Side-chain preferences of a minibinder against a bacterial UBC core domain-containing protein

Target sequence: MEAIEELRQTFSDGTVTFDSDGAGGAWVTINAVDLGPVYEQETSWIAFQITFPYPEADVYPLFVRPDLRRKDGAAHRDGFQSVTWGPHGVPGTQLSRRSNRLDPAIDTAATKVLKVLKWLNEQ

Starting binder, 63 residues: SLRDLNPAQKAKKAKETAEAVIDALAFYLWVVKNKGSPFSKRAILKHLIEVLEKAIREFKELA

The site on the UBC core domain-containing protein centered on a helical face made of T111, L114, K115, L117, K118 and N121. Beside it lay a loop carrying R101, D103, I106 and D107, and a short stretch from Q9 to S12. The binder met this surface with two helices, the first presenting F27 and W30 and the second F39, S40, I44, H47, E50 and K54. All the target-binder structures here were modeled, and every outcome is a prediction drawn from them, not a measurement.

Each variant carried one replacement in the binder and was compared with the reference, meaning the best design up to that point.

The first replacement was F to L at position 27, in the first helix, where the phenylalanine had rested against the target's T111, L114 and K115. It was predicted to improve binding by a large margin, and this variant became the reference. Leucine kept L114 and K115 and exchanged T111 for K118. A smaller, branched side chain probably fitted better than a flat ring between the target's leucine and the aliphatic stems of its lysines.

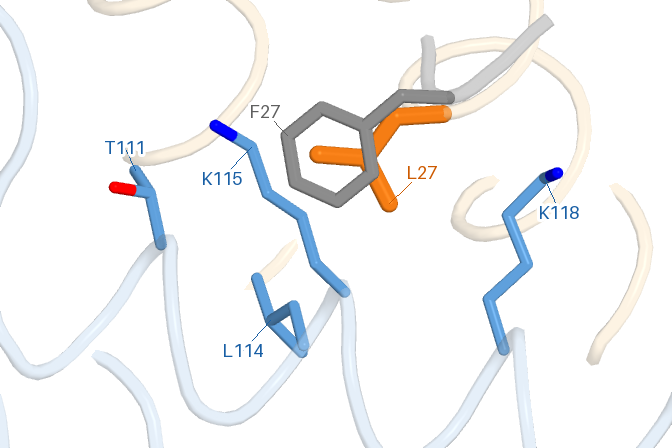
F to L at position 27, with the old side chain in gray, the new one in orange, and target residues T111, L114, K115 and K118 in blue. Throughout, dashed lines are the polar contacts of just the one model drawn; the text counts only contacts that most of the models share.

Next came E to K at position 19, a first-helix glutamate that only grazed the target's R101. The variant scored about level with the reference and was not kept. The lysine put a positive charge near the arginine, which would normally be unfavorable, but two flexible side chains may have had room to accommodate each other.

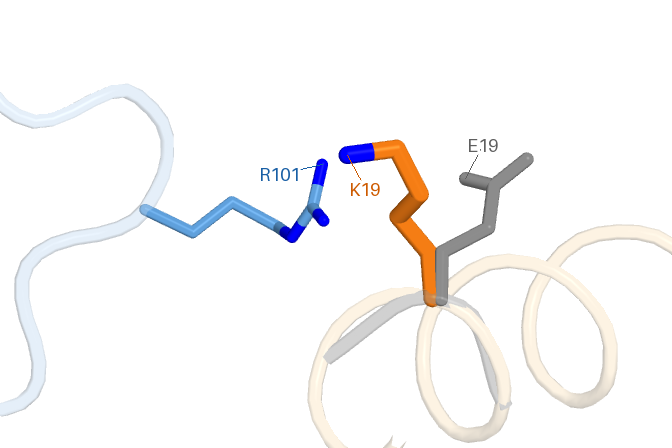
E to K at position 19, beside target residue R101.

W to T at position 30 replaced a first-helix tryptophan that lay across the target's L117, K118 and N121. This variant scored far below the reference, so tryptophan stayed. The modeling gave no reliable placement from which to read new contacts. Threonine was presumably much too small to cover the surface that the indole had occupied.

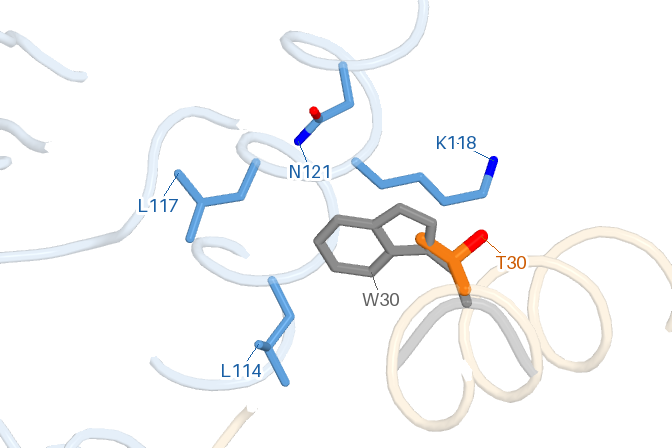
W to T at position 30, with target residues L114, L117, K118 and N121.

W to H at position 30 put a smaller aromatic ring in place of the same tryptophan. It was predicted to impair binding severely and was dropped. Histidine reached the target's K118 and N121 but not L117. Elsewhere, binder E19 gained a salt bridge to target R101, and binder F39 traded target T10 for S12. The likely problem was the lost hydrophobic cover over L117, which a small, polar ring could not supply.

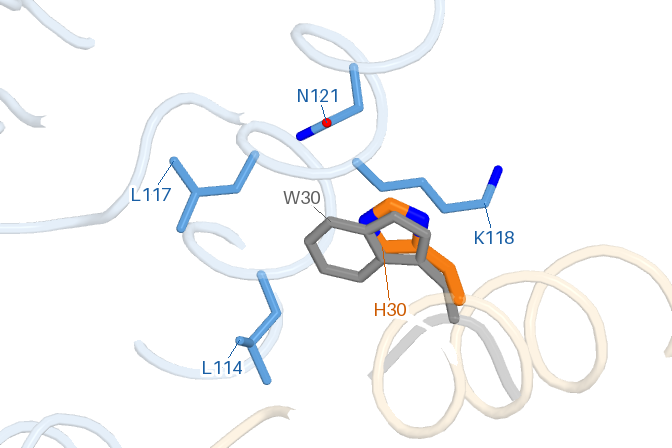
W to H at position 30, with target residues L114, L117, K118 and N121.

In the second helix, S to Q at position 40 lengthened a residue that, in the current reference, only brushed the target's Q9 and T10. The variant scored above the reference and took its place. Glutamine packed against the target's T10 and L114, and binder E19 formed a salt bridge with target R101. The extra length may have helped fill the space between two parts of the site.

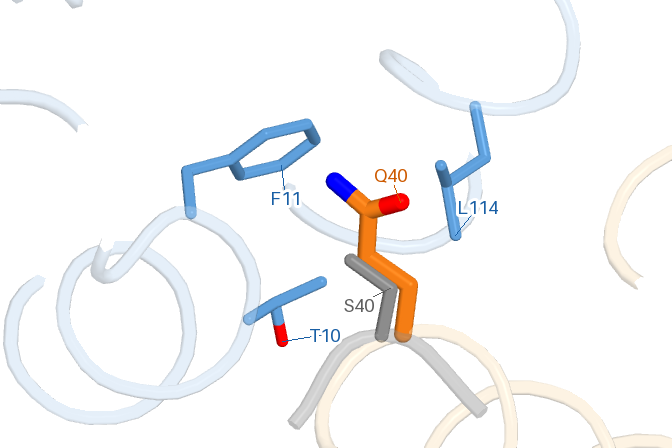
S to Q at position 40, with target residues T10, F11 and L114.

H to F at position 47 changed a second-helix histidine that touched the target's I106 and T111 and hydrogen-bonded to D107. Predicted binding was essentially unchanged, and histidine was retained. Phenylalanine kept I106 and T111 and added target K115, but the hydrogen bond disappeared, as did the salt bridge from binder E19 to target R101. Added packing may have offset the polar losses.

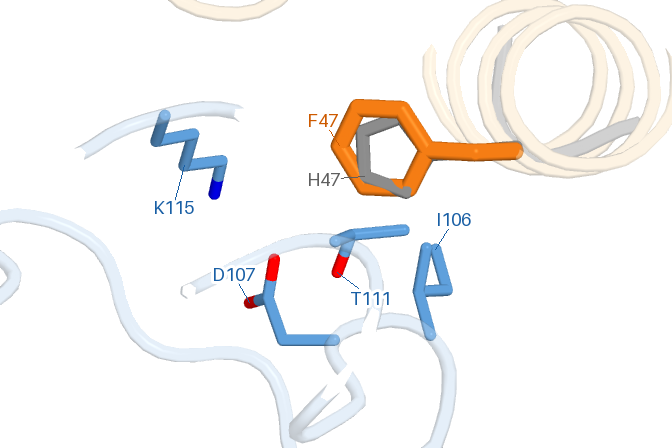
H to F at position 47, among target residues I106, D107, T111 and K115.

E to D at position 16 shortened a first-helix acid that had only marginal contact with the target's R101. The variant scored on a par with the reference and was set aside. Aspartate was just as peripheral, and with the charge preserved there was probably little to distinguish the two.

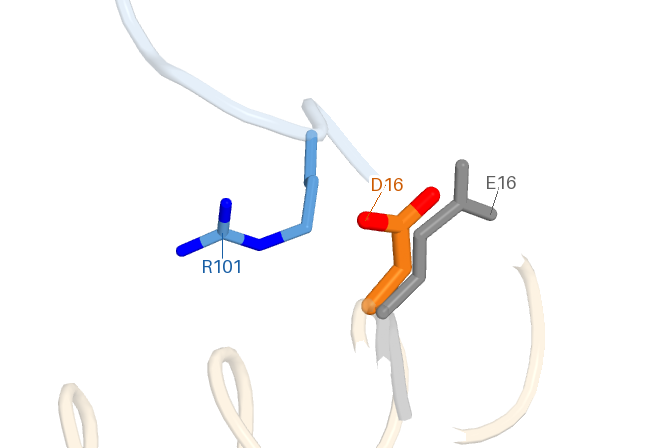
E to D at position 16, near target residue R101.

E to G at position 19 removed the side chain that now formed a salt bridge with the target's R101. It made no appreciable difference to predicted binding, and glutamate stayed. Glycine hardly reached the arginine, while binder I44 picked up a contact with target L114. The salt bridge seemed to be worth little, as is often true of ion pairs that compete with water.

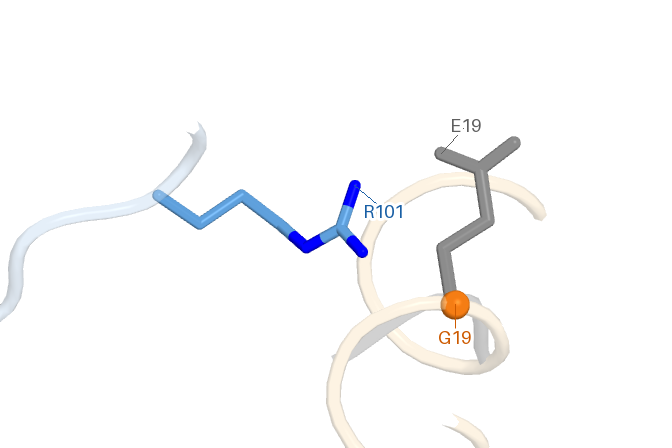
E to G at position 19, near target residue R101.

One residue along, A to D at position 20 put an acid where alanine had made no consistent contact with the target. This was predicted to improve binding, and the variant became the reference. The aspartate formed a salt bridge with the target's R101. The gain plausibly came from giving the arginine a polar partner at a previously unused position.

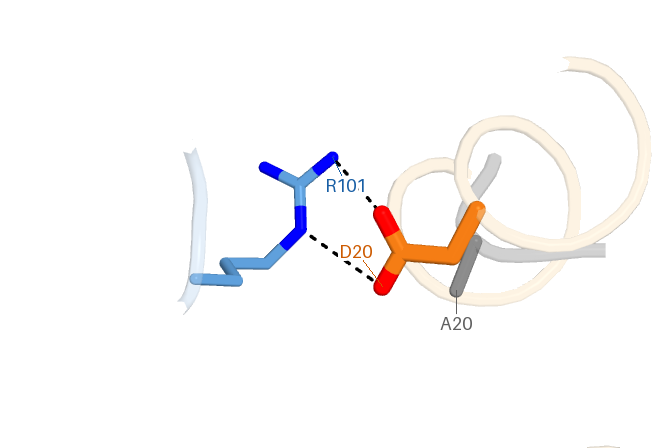
A to D at position 20, with target residue R101.

E to A at position 16 trimmed a glutamate that, in the new reference, leaned against the target's R101. The variant scored about the same and was not carried forward. Alanine still touched the arginine, suggesting that this contact needed neither the charge nor the length of glutamate.

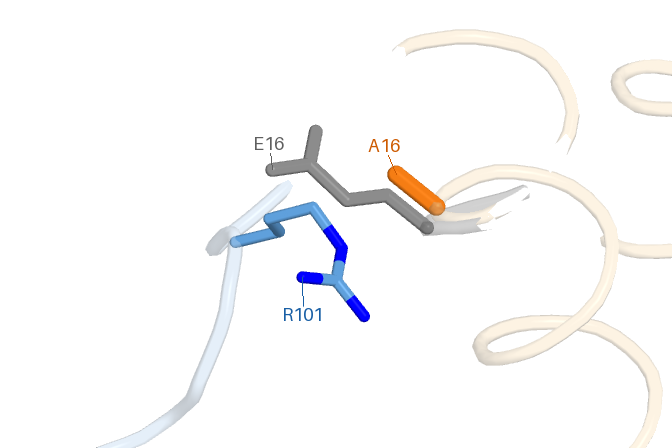
E to A at position 16, with target residue R101.

Q to L at position 40 exchanged the glutamine lying against the target's T10 and L114 for a nonpolar side chain. Predicted binding held steady, and glutamine was kept. Leucine made only light contact with those residues, so the contacts did not readily explain the tie. Being larger than serine may have mattered more here than having an amide.

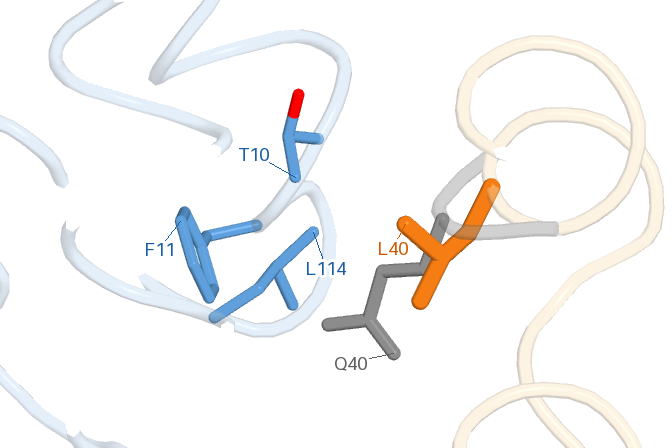
Q to L at position 40, with target residues T10, F11 and L114.

H to N at position 47 replaced a histidine whose contact at this stage was with the target's T111. The variant scored level with the reference, which stayed in place. Asparagine touched T111 as well. Together with the phenylalanine result, this suggested a position with no strong preference for either a ring or a polar group.

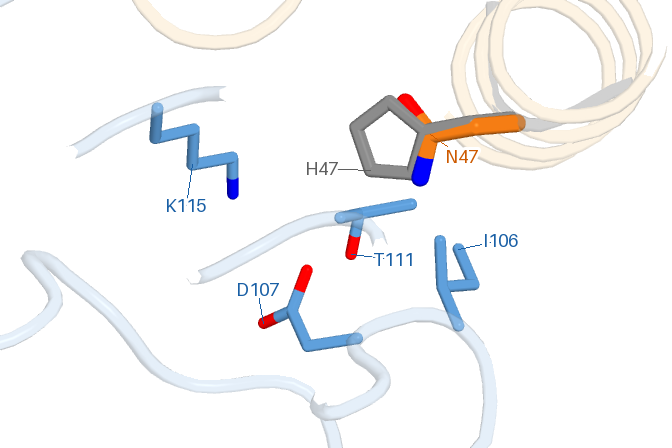
H to N at position 47, among target residues I106, D107, T111 and K115.

Back in the first helix, A to T at position 26 altered an alanine that just skimmed the target's K118. It was predicted to leave binding about where it was and was not adopted. Threonine engaged the lysine no more than alanine had, so its added hydroxyl and methyl groups apparently found nothing useful to do.

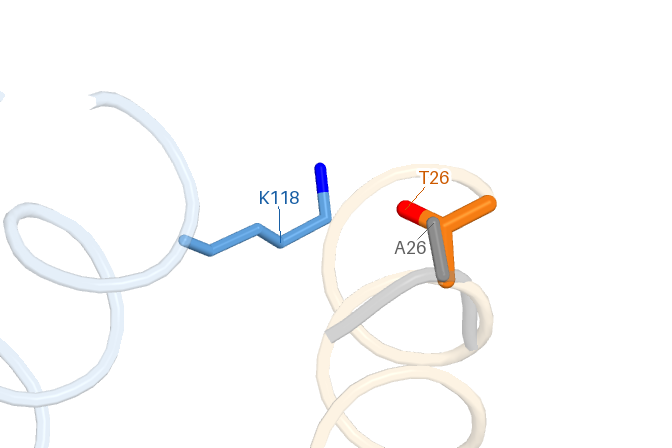
A to T at position 26, near target residue K118.

W to Q at position 30 swapped the indole covering the target's L117, K118 and N121 for a flexible amide. The variant scored below the reference and was discarded. Glutamine held on to K118 alone, although binder I44 gained contact with target L114. As with histidine, the probable cost was leaving part of this broad patch uncovered.

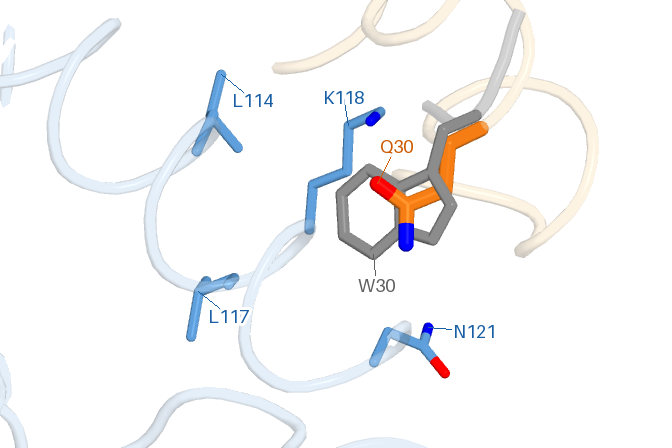
W to Q at position 30, with target residues L114, L117, K118 and N121.

D to T at position 20 removed the charge that paired with the target's R101. Predicted binding was about equal, and aspartate remained. Threonine hydrogen-bonded to the arginine, while binder D23 gained a salt bridge to it and binder E16 lost contact. A neutral polar partner therefore seemed sufficient, at least with another acid nearby to take over the ion pair.

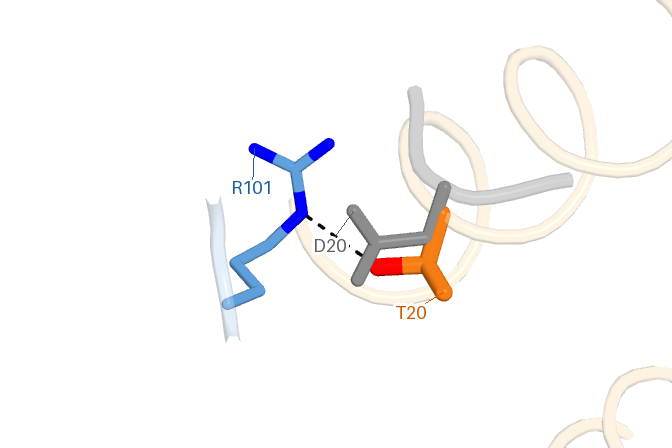
D to T at position 20, with target residue R101.

F to Y at position 39 added a hydroxyl to a second-helix ring that sat against the target's Q9 and S12. The variant scored much like the reference and was not kept. Tyrosine stayed on Q9 but no longer packed against S12, which suggested that the S12 contact contributed little.

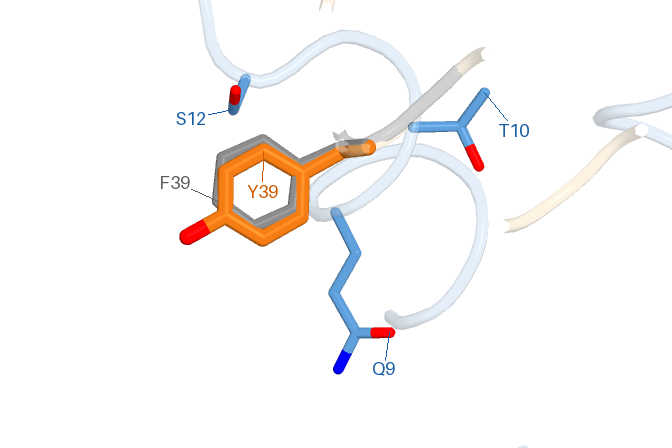
F to Y at position 39, with target residues Q9, T10 and S12.

I to A at position 44 cut back a second-helix isoleucine that touched the target's T111. The variant scored above the reference and replaced it. Alanine itself only grazed target L114, but binder H47 gained a contact with target K115. Removing bulk may have let the helix settle more comfortably against the target, although the contacts only hinted at this.

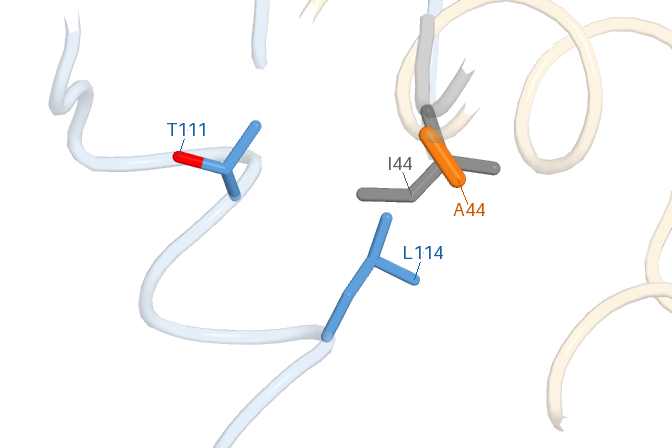
I to A at position 44, with target residues T111 and L114.

A to L at position 26 placed a larger hydrophobic group where alanine had slight contact with the target's K118. Predicted binding did not move appreciably, so alanine stayed. Leucine, like threonine before it, barely met the lysine. The position probably lay too far toward the rim for added size to help.

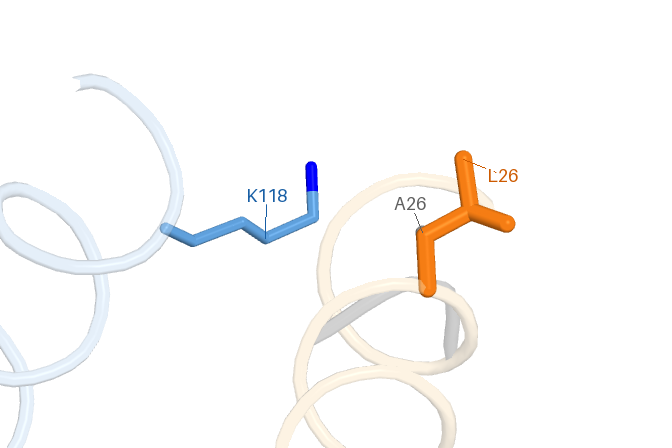
A to L at position 26, near target residue K118.

E to K at position 19 was then repeated, this time with the glutamate in a salt bridge to the target's R101. The variant scored about even with the reference and was not retained. Lysine made only glancing contact with the arginine, and binder W30 gained a hydrogen bond to target N121. This again suggested that the ion pair at position 19 was dispensable.

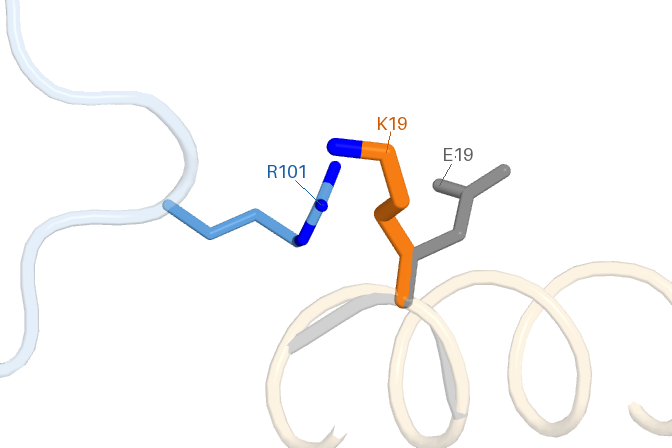
E to K at position 19, shown with target residue R101.

The best design overall combined F to L at position 27, S to Q at position 40, A to D at position 20 and I to A at position 44. It scored far above the starting binder, and its interface was modeled with confidence.

Final sequence: SLRDLNPAQKAKKAKETAEDVIDALALYLWVVKNKGSPFQKRAALKHLIEVLEKAIREFKELA

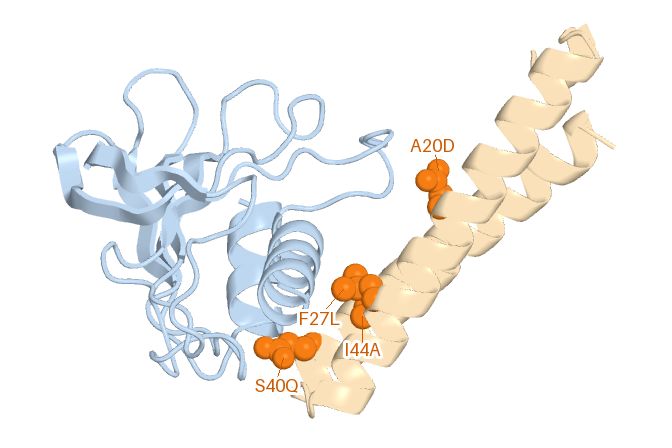
The whole final complex, with the target in pale blue, the binder in pale orange and the side chains that differ from the start as orange spheres.

Above all, the predictions favored well-fitted hydrophobic packing on the target's helical face: tryptophan at binder position 30 over L117, K118 and N121, and leucine in preference to phenylalanine at position 27 against L114, K115 and K118. In the second helix they favored glutamine or leucine over serine at position 40, where the final glutamine also hydrogen-bonded to the backbone of target T10, and alanine over isoleucine at position 44. Facing the target's R101, they favored a polar partner at position 20, with aspartate and threonine performing alike.

Binder positions 16, 19, 26, 39 and 47 tolerated every replacement tried, even where a visible contact was lost. Binder E50 and K54 rested on target I106, and K54 formed a salt bridge with target D103, but neither was varied, so their contribution remained untested. The choices to avoid, according to the predictions, were a smaller, more polar residue in place of W30, excess bulk at positions 27 and 44, and side chains at positions 20 and 40 too small to engage the target steadily.